The site on this LytTR-family two-component transcriptional regulator from Bacteroidota posed a problem of mixed chemistry. Leucines, phenylalanines and alanines formed a greasy patch across helices and loops, with arginines, glutamates and a histidine close by. Covering such a surface means displacing water from hydrocarbon while leaving the polar groups either solvated or paired.

Target sequence: MTPKFRCLLIDDEPPALEVLRTYIATLPTLEVVGECHHALAAFEFLRQHPVDLLFLDIQMPRLLGTEFLKALPNPPRVIFTTAHRDYAVEGFELGAVDYLLKPYSLERFLRAVHKVLDLEHRHTPAHGRKESLHAADERFLYVRADRKMVKVMVDEIQYIESLKDYVKIVTSKQVITKQTITALEEMLPEEDFMRIHRSFIVSVKKIDSYSQHAVFMGKTELPVGPLYKQEIMKRLNKVGVNDATP

Starting minibinder, 92 residues: HDNEKEKKEIRREIIELLEEFAENSGGELDPDEAEMLKRILKAGVENENESALQFVAAFLKQLKKSNDGEDEELEEIIDKMEELLEELRALQ

Predicted complex (target, then binder):
């Protein structure tokens, strides 16, 4: 079984903690191991217990969550929460995975958590797991399909296609979910996926070649929309046009 | 050698100030908060835990801002403690 991410919730407001508990309960990969109401308790908890993920309120009594984070040795991954958008830039500069402006939806929460799971696949987990031939990094999304939440592995996604009221997520199979392509774009790691057309999102790592008019992935050719050309060229040229071909 | 002796003396001074701090912090911290801060700082100085020392330094800086000069005795204690923490961290 996949080990659970141990979550510490840090917020002095009981309703905020209840939202987090409720949302975390929808995810079998997360476990709440503690709740703290201020920075002193949180620091002491972290000294005594392993934690993989912090949900950290910025506006804590006595000490801002941003200042608290600066003081942590080898901090866990952090998702900041706050009612004040003024702290978003500072949270990003401190390397937080995401920043949740209260009130936030389950979909916004899931997007933040999916970023955490993605980063753990890129960096060795702090769980004492070694680099292993058996333990591949697992980055995934949950999407609603067939009246249940379906796990989709991010590394298996080739592209996403909009089908009017649905989107098709193409892996080795296909998963069709009732969402907008924009909503899925927000759930995907920005560094690994790129919107190339009003109807298509592609995995950047799986592009074989490209032009101003199309992206090529194995046997598949996907059109580049006129409104997307400049950003795509800017981004792909930044990582090196020569690196787009295996 | 000499850094270890100096560190030991600085740690002793911090711990002595900590009791004075606890007696004077009641307007800013409740007793549970003061006791937690004491435990964190003692652990930081005794185990050479840079993160604990950094956390306490950040906490004291914010506490001084919150006090805004109202309790001069508390501010003097905080100032001295911040100075000692800075000296200790420089030696580690």
């Amino acid at each position: 079984m996949t080990p659970k991410f141990r979550c510490l919730l840090i917020d002095d407001e009981p309703p905020a903690l209840e939202v987090l508990r409720t949302y975390i309960a929808t995810l079998p990969t997360l476990e709440v191991v503690g709740e703290c109401h201020h920075a002193l308790a949180a620091f002491e908890f972290l000294r005594q217990h392993p934690v993989d993920l912090l949900f950290l309120d910025i506006q804590m009594p006595r000490l801002l969550g941003t200042e608290f984070l600066k003081a942590l040795p080898n901090p866990p991954r952090v998702i900041f929460t706050t009612a004040h958008r003024d702290y978003a830039v500072e949270g990003f500069e401190l390397g937080a995975v995401d920043y949740l402006l209260k009130p936030y939806s389950l979909e916004r929460f899931l997007r933040a958590v999916h970023k955490v799971l993605d980063l753990e696949h890129r960096h060795t987990p702090a769980h004492g797991r070694k680099e292993s031939l058996h333990a591949a990094d697992e980055r995934f999304l949950y999407v609603r399909a067939d009246r249940k939440m379906v796990k989709v592995m991010v590394d298996e996604i080739q592209y996403i296609e909009s089908l009017k009221d649905y989107v098709k997520i193409v892996t080795s199979k296909q998963v069709i979910t009732k969402q907008t392509i924009t909503a899925l774009e927000e759930m995907l790691p920005e560094e690994d996926f790129m919107r190339i057309h009003r109807s298509f999102i592609v995995s950047v790592k799986k592009i074989d070649s490209y032009s101003q008019h199309a992206v090529f992935m194995g046997k598949t050719e996907l059109p580049v929309g006129p409104l997307y050309k400049q950003e795509i060229m800017k981004r792909l040229n930044k990582v090196g046009v020569n690196d787009a071909t295996p | 050698h000499d850094n270890e002796k100096e560190k030991k003396e600085i740690r002793r001074e911090i711990i002595e100030l900590l009791e004075e701090f606890a007696e004077n912090s009641g307007g800013e911290l409740d007793p549970d908060e003061a006791e937690m801060l004491k435990r964190i700082l003692k652990a930081g100085v005794e185990n050479e835990n840079e993160s604990a020392l950094q956390f306490v330094a950040a906490f004291l800086k914010q506490l001084k801002k919150s006090n805004d000069g109202e309790d001069e005795e508390l501010e003097e204690i905080i100032d001295k403690m911040e100075e000692l923490l800075e000296e200790l961290r420089a030696l580690q």

All structures and outcomes here were computed from a structural model, so they are plausible but unmeasured.

The starting binder lay against the site with helices 2 and 3 and a loop ahead of helix 2. Each design was made from, and compared with, the best one so far, called the incumbent. Substitutions always refer to the binder.

## Design 1: R39->M and Q54->E

The R39->M and Q54->E changes were predicted to hurt binding badly. In the incumbent, R39 on helix 2 formed a salt bridge with target E44, while Q54 on helix 3 hydrogen-bonded to the backbone of target K70 and rested against target A71. Methionine has no charge to offer, and glutamate cannot donate a hydrogen bond as glutamine does. Either loss could have mattered, but the variant had no reliable placement on the target to inspect.

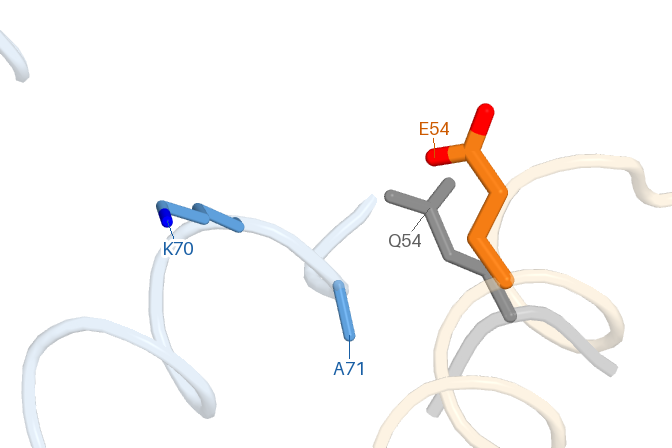
Binder Q54->E beside target K70 and A71, with the old side chain in gray, the new one in orange and target residues in blue. Dashes in these pictures mark polar contacts in a single prediction; some don't hold up in repeat predictions, and the text doesn't count them.

## Design 2: E33->Y and F55->L

E33->Y with F55->L yielded a binder predicted to grip the target far less firmly than the incumbent. Binder F55, on helix 3, had nestled among target A39, L40, F43, L63, F68 and A71. Binder E33, on helix 2, had touched target L40 and paired with target R62. No dependable complex emerged, perhaps because leucine underfilled the hydrophobic patch, tyrosine gave up the salt bridge, or both.

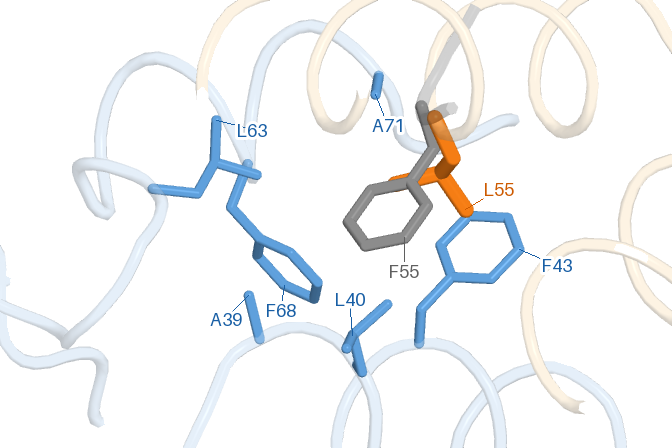
Binder F55->L, overlaid on the earlier pose, among target A39, L40, F43, L63, F68 and A71.

## Design 3: M36->F and R39->M

The computed effect of M36->F and R39->M on binding was strongly detrimental. Binder M36, on helix 2, had lain across target H38, L40 and A41, a turn away from the binder's salt bridge to target E44. The model could not settle on a bound arrangement. That bridge had now been removed in two poor designs, which cast suspicion on R39->M without isolating it.

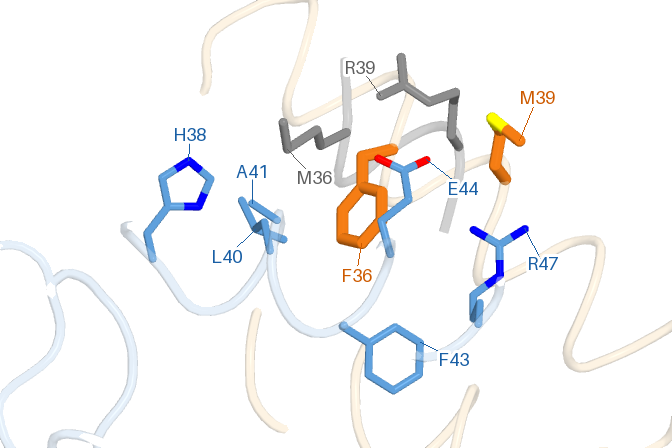
Binder M36->F and R39->M, overlaid on the earlier pose, near target H38, L40, A41 and E44.

## Design 4: E50->D and Q62->S

With E50->D and Q62->S adopted, the target was expected to be held more tightly. Both sit on helix 3. Binder Q62 had leaned on target R62 and L63, whereas the serine hydrogen-bonded to the backbone of target R62. Binder position 50 made no lasting contact as either acid. A short hydroxyl side chain can engage a backbone with little loss of freedom, which may explain the gain, although the substitutions were not tested separately. Both were carried forward in the new incumbent.

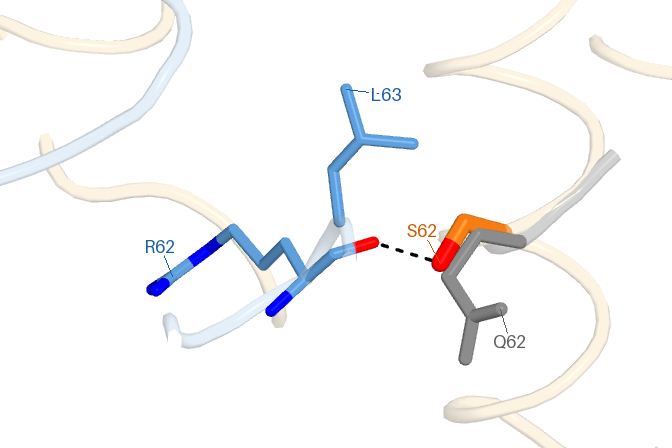
Binder Q62->S beside target R62 and L63.

## Design 5: M36->I and F55->D

The M36->I and F55->D changes severely hurt predicted binding. Aspartate put a charge where binder F55 had met the target's most hydrophobic surface, and stripping water from an unpaired carboxylate is costly. That seemed the likelier cause, though a branched isoleucine might also have fitted poorly against target H38, L40 and A41. The modelled complex was too uncertain to distinguish them.

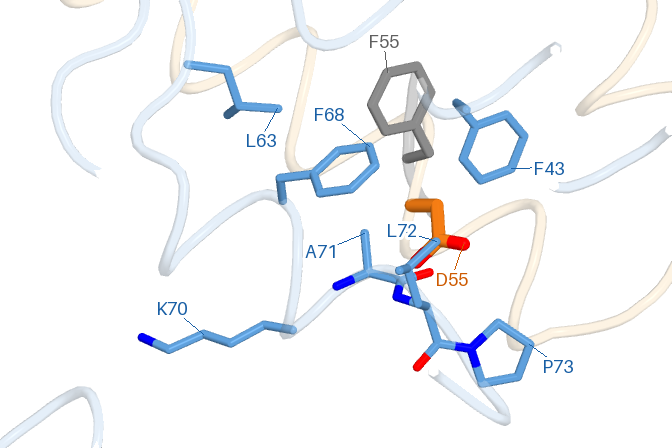
Binder F55->D, overlaid on the earlier pose, near target F43, L63, F68 and A71.

## Design 6: Q54->H and N67->Y

Q54->H and N67->Y, both on helix 3, gave a binder with a much weaker modelled grip than the incumbent. Binder Q54 by now only grazed target K70 and A71, and binder N67 had no persistent partner on the target. Even so, the variant could not be placed with any assurance. The contacts did not explain so large a loss.

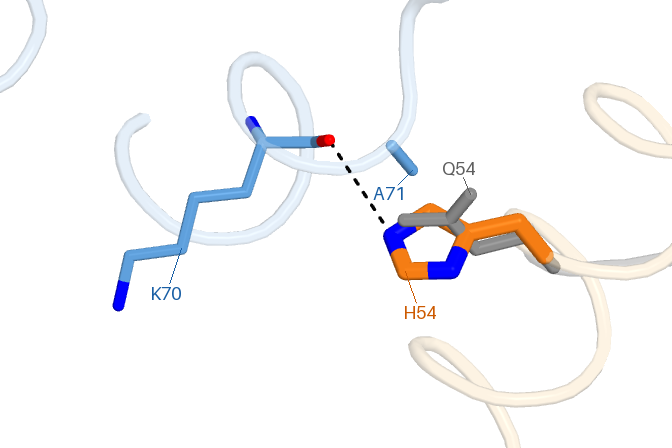
Binder Q54->H beside target K70 and A71.

## Design 7: E33->K and F59->L

The predicted effect of E33->K and F59->L was highly unfavorable. Binder E33 had lain against target H38 and L40 while pairing with target R62, and binder F59, on helix 3, had covered target L40, R62 and L63. No trustworthy new contacts were available. Presumably lysine turned attraction to the arginine into repulsion, while leucine offered less surface to the same region.

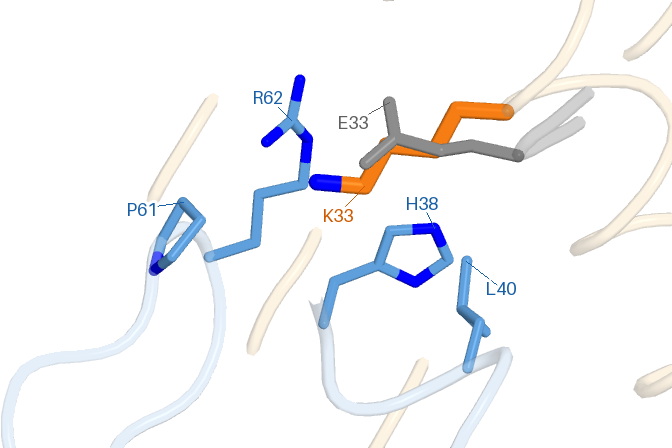
Binder E33->K, overlaid on the earlier pose, near target H38, L40, P61 and R62.

## Design 8: F55->D and F59->L

Were F55->D and F59->L adopted, the target would be held far more weakly, according to the prediction. These binder phenylalanines, a helical turn apart, had shared target L40 and L63 in a continuous nonpolar contact. Removing both rings and adding a charge probably dismantled it, and no convincing binding mode remained.

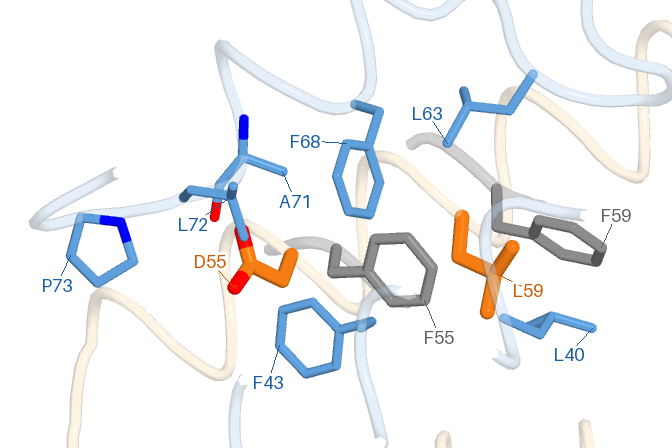
Binder F55->D and F59->L, overlaid on the earlier pose, near target L40, F43, L63 and F68.

## Design 9: E33->T, S51->V and A52->W

Together, E33->T, S51->V and A52->W were computed to hurt binding greatly. Early in helix 3, binder S51 had touched target P73, and binder A52 had sat against target F43. Tryptophan may have been too bulky for an alanine's place, and threonine could not reproduce the salt bridge from binder E33 to target R62. With the complex unresolved, the blame could not be apportioned.

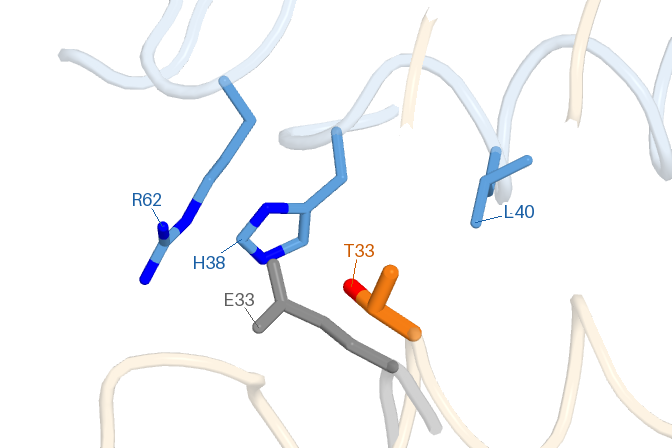
Binder E33->T beside target H38, L40 and R62.

## Design 10: M36->I, A43->L and A58->N

M36->I, A43->L and A58->N produced a binder expected to grip far less firmly than the incumbent. Binder A43 on helix 2 had just brushed target R47, as binder A58 on helix 3 had brushed target L63. Both grew larger, while the flexible methionine over target H38, L40 and A41 became branched. Poor fit at any of these positions was conceivable, but the model gave no secure geometry to confirm it.

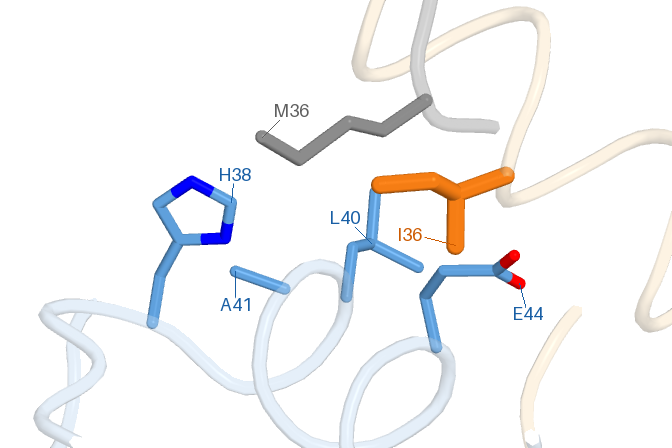
Binder M36->I beside target H38, L40, A41 and E44.

## Design 11: I40->T and F59->Y

The modelled effect of I40->T and F59->Y was severely detrimental. Binder I40, on helix 2, had pressed against target L40 and F43, and binder F59 against target L40, R62 and L63. Each substitution brought a hydroxyl into largely nonpolar packing. Burying those groups without partners might explain why no well-defined complex was found.

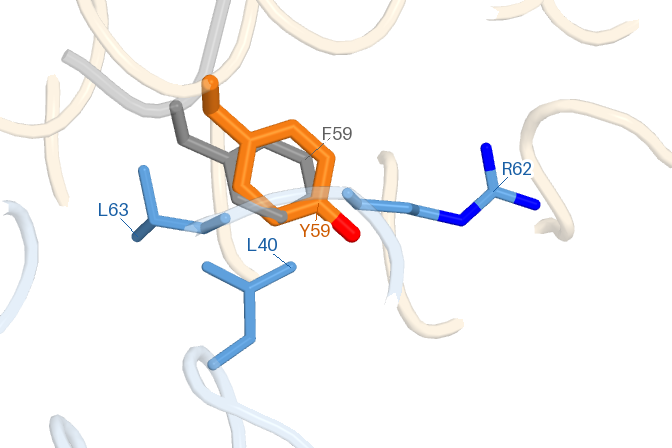
Binder F59->Y beside target L40, R62 and L63.

## Design 12: M36->F and S51->I

With M36->F and S51->I in place, the target was predicted to be held more weakly. Binder F36 kept the methionine's contacts with target H38, L40 and A41 and also reached target E44. Binder I51 retained target P73 and added target F43, and binder D32 gained a hydrogen bond to target H38. However, the salt bridge between binder R39 and target E44 disappeared. The new ring may have disturbed that pair, and the added contacts apparently did not compensate.

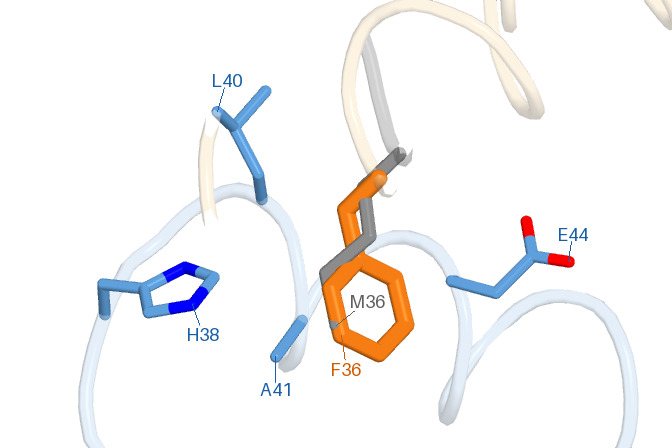
Binder M36->F beside target H38, L40, A41 and E44.

## Design 13: S51->G and F55->Y

The S51->G and F55->Y changes sharply weakened predicted binding. Tyrosine preserved the ring of binder F55 but added a hydroxyl amid nonpolar neighbors such as target F43 and F68. Glycine removed the side chain that had met target P73 and may have loosened helix 3. Either could account for the lack of a credible bound structure.

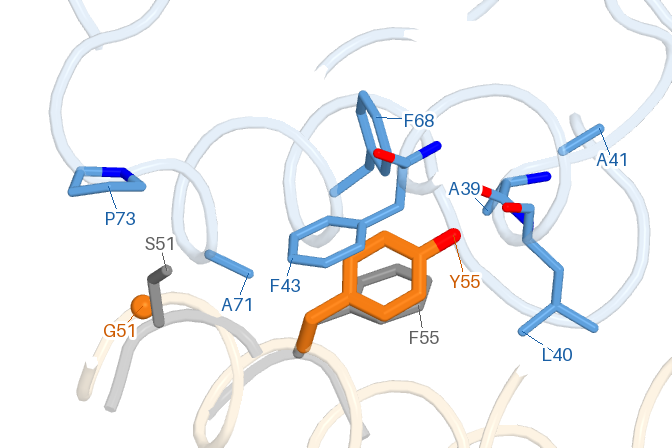
Binder F55->Y and S51->G, overlaid on the earlier pose, near target A39, L40, F43, F68, A71 and P73.

## Design 14: L29->K, F55->I and A58->N

L29->K, F55->I and A58->N yielded a binder whose computed grip was far below the incumbent's. Binder L29, in the loop before helix 2, had rested on target R62, so lysine risked bringing like charges together. Isoleucine at binder position 55 remained hydrophobic but lacked the ring's reach and flat face, and asparagine put a polar group near target L63. These were only candidate causes, since the variant's position on the target was indeterminate.

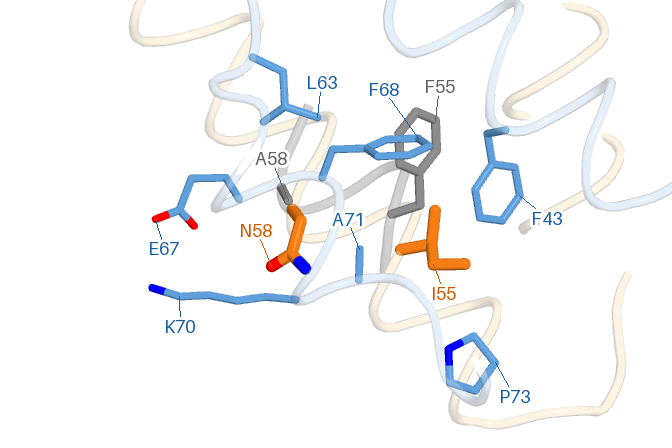
Binder F55->I and A58->N, overlaid on the earlier pose, near target F43, L63, E67, F68 and A71.

## Design 15: M36->S and N49->D

The predicted effect of M36->S and N49->D on binding was favorable. Binder S36 gave up the methionine's contacts with target H38 and A41, kept target L40 and hydrogen-bonded to target E44. In the loop before helix 3, binder N49 had lacked a regular partner, but aspartate formed a salt bridge with target R47. Binder S51 also gained a hydrogen bond to that arginine, and the binder's own L63 settled against target R62.

Pairing the charges beside the hydrophobic patch seemed to outweigh the lost packing, though neither substitution could be credited alone. Both joined E50->D and Q62->S in the new incumbent.

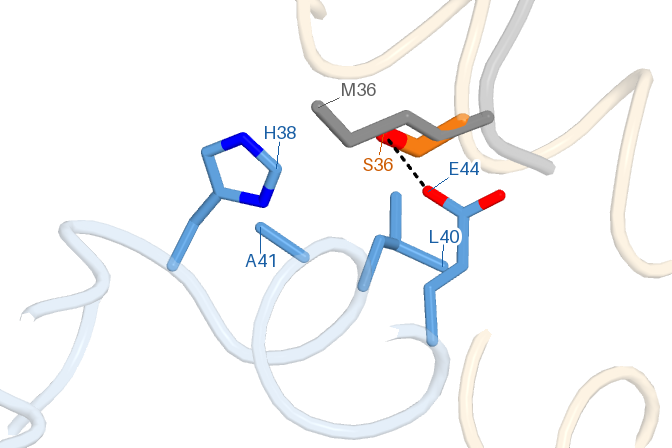
Binder M36->S beside target H38, L40, A41 and E44.

## Design 16: E33->D and F55->N

Adopting E33->D and F55->N was expected to leave the target much more weakly held. Aspartate kept the charge of binder E33 but shortened its reach toward target R62. Asparagine replaced the ring of binder F55 with a small amide, poorly suited to target L40, F43 and F68. The latter looked more damaging, although no reliable complex was obtained to check.

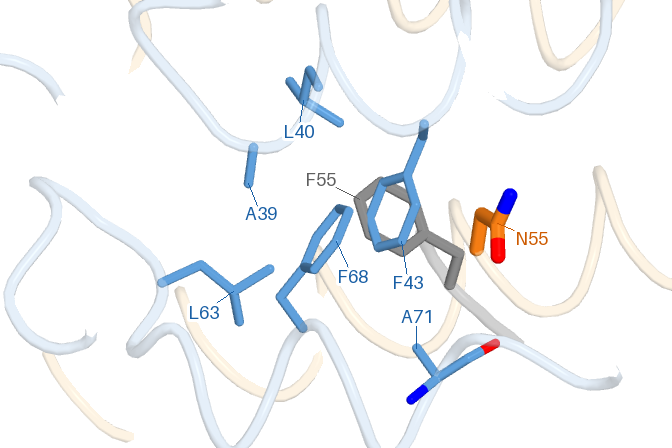
Binder F55->N among target A39, L40, F43, L63, F68 and A71.

## Design 17: A58->V, K65->R and S66->Q

The A58->V, K65->R and S66->Q changes, all on helix 3, were predicted to help binding. Binder A58 had only skimmed target L63 and A71, whereas valine made a firm nonpolar contact with target A71. Neither K65 nor S66 of the binder had engaged the target consistently. Now binder R65 formed a salt bridge with target E67, and binder Q66 lay against target R62 and hydrogen-bonded to its backbone. Greater reach plausibly let these side chains close gaps, though their separate shares were unknown. All three were kept.

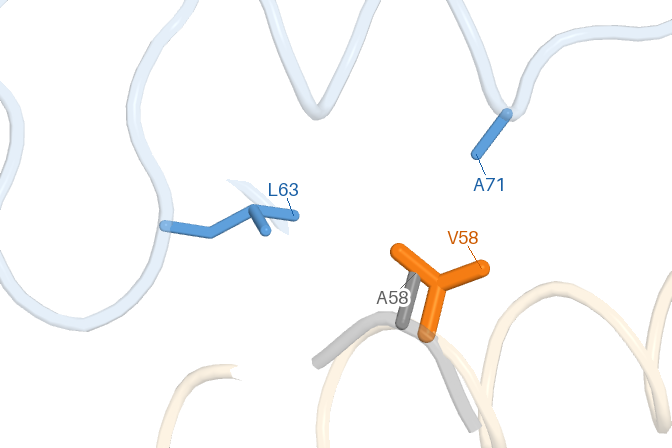
Binder A58->V beside target L63 and A71.

## What the target wanted

Design 17 was the best overall, with predicted binding far better than that of the start. It carried M36->S, N49->D, E50->D, A58->V, Q62->S, K65->R and S66->Q.

Final sequence: HDNEKEKKEIRREIIELLEEFAENSGGELDPDEAESLKRILKAGVENEDDSALQFVAVFLKSLKRQNDGEDEELEEIIDKMEELLEELRALQ

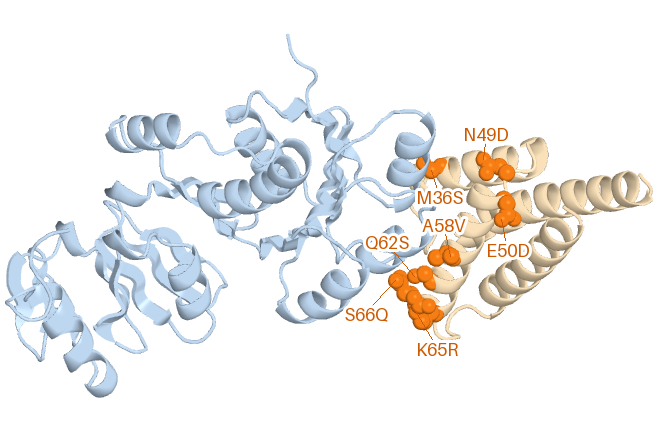
The whole final complex, with the target in pale blue, the binder in pale orange and side chains that differ from the start as orange spheres.

The predictions favored keeping a hydrophobic center, with binder F55 and F59 on the patch around target L40, F43, L63 and F68, supported by binder L37, I40 and V58. Every design that replaced either phenylalanine fared far worse, even with tyrosine or an aliphatic residue, although each carried other substitutions too. The same pattern and caveat applied to binder E33.

Around that center, the predictions favored complementary charges: binder E33 for target R62, binder R39 for target E44, binder D49 for target R47 and binder R65 for target E67. They also favored serines at binder positions 36, 51 and 62, hydrogen-bonding respectively to target E44, R47 and the backbone of R62, with the longer binder Q66 reaching that backbone as well. They argued against putting charges or polar groups into the hydrophobic center, shrinking its aromatic rings, or trading a salt bridge for extra hydrophobic bulk.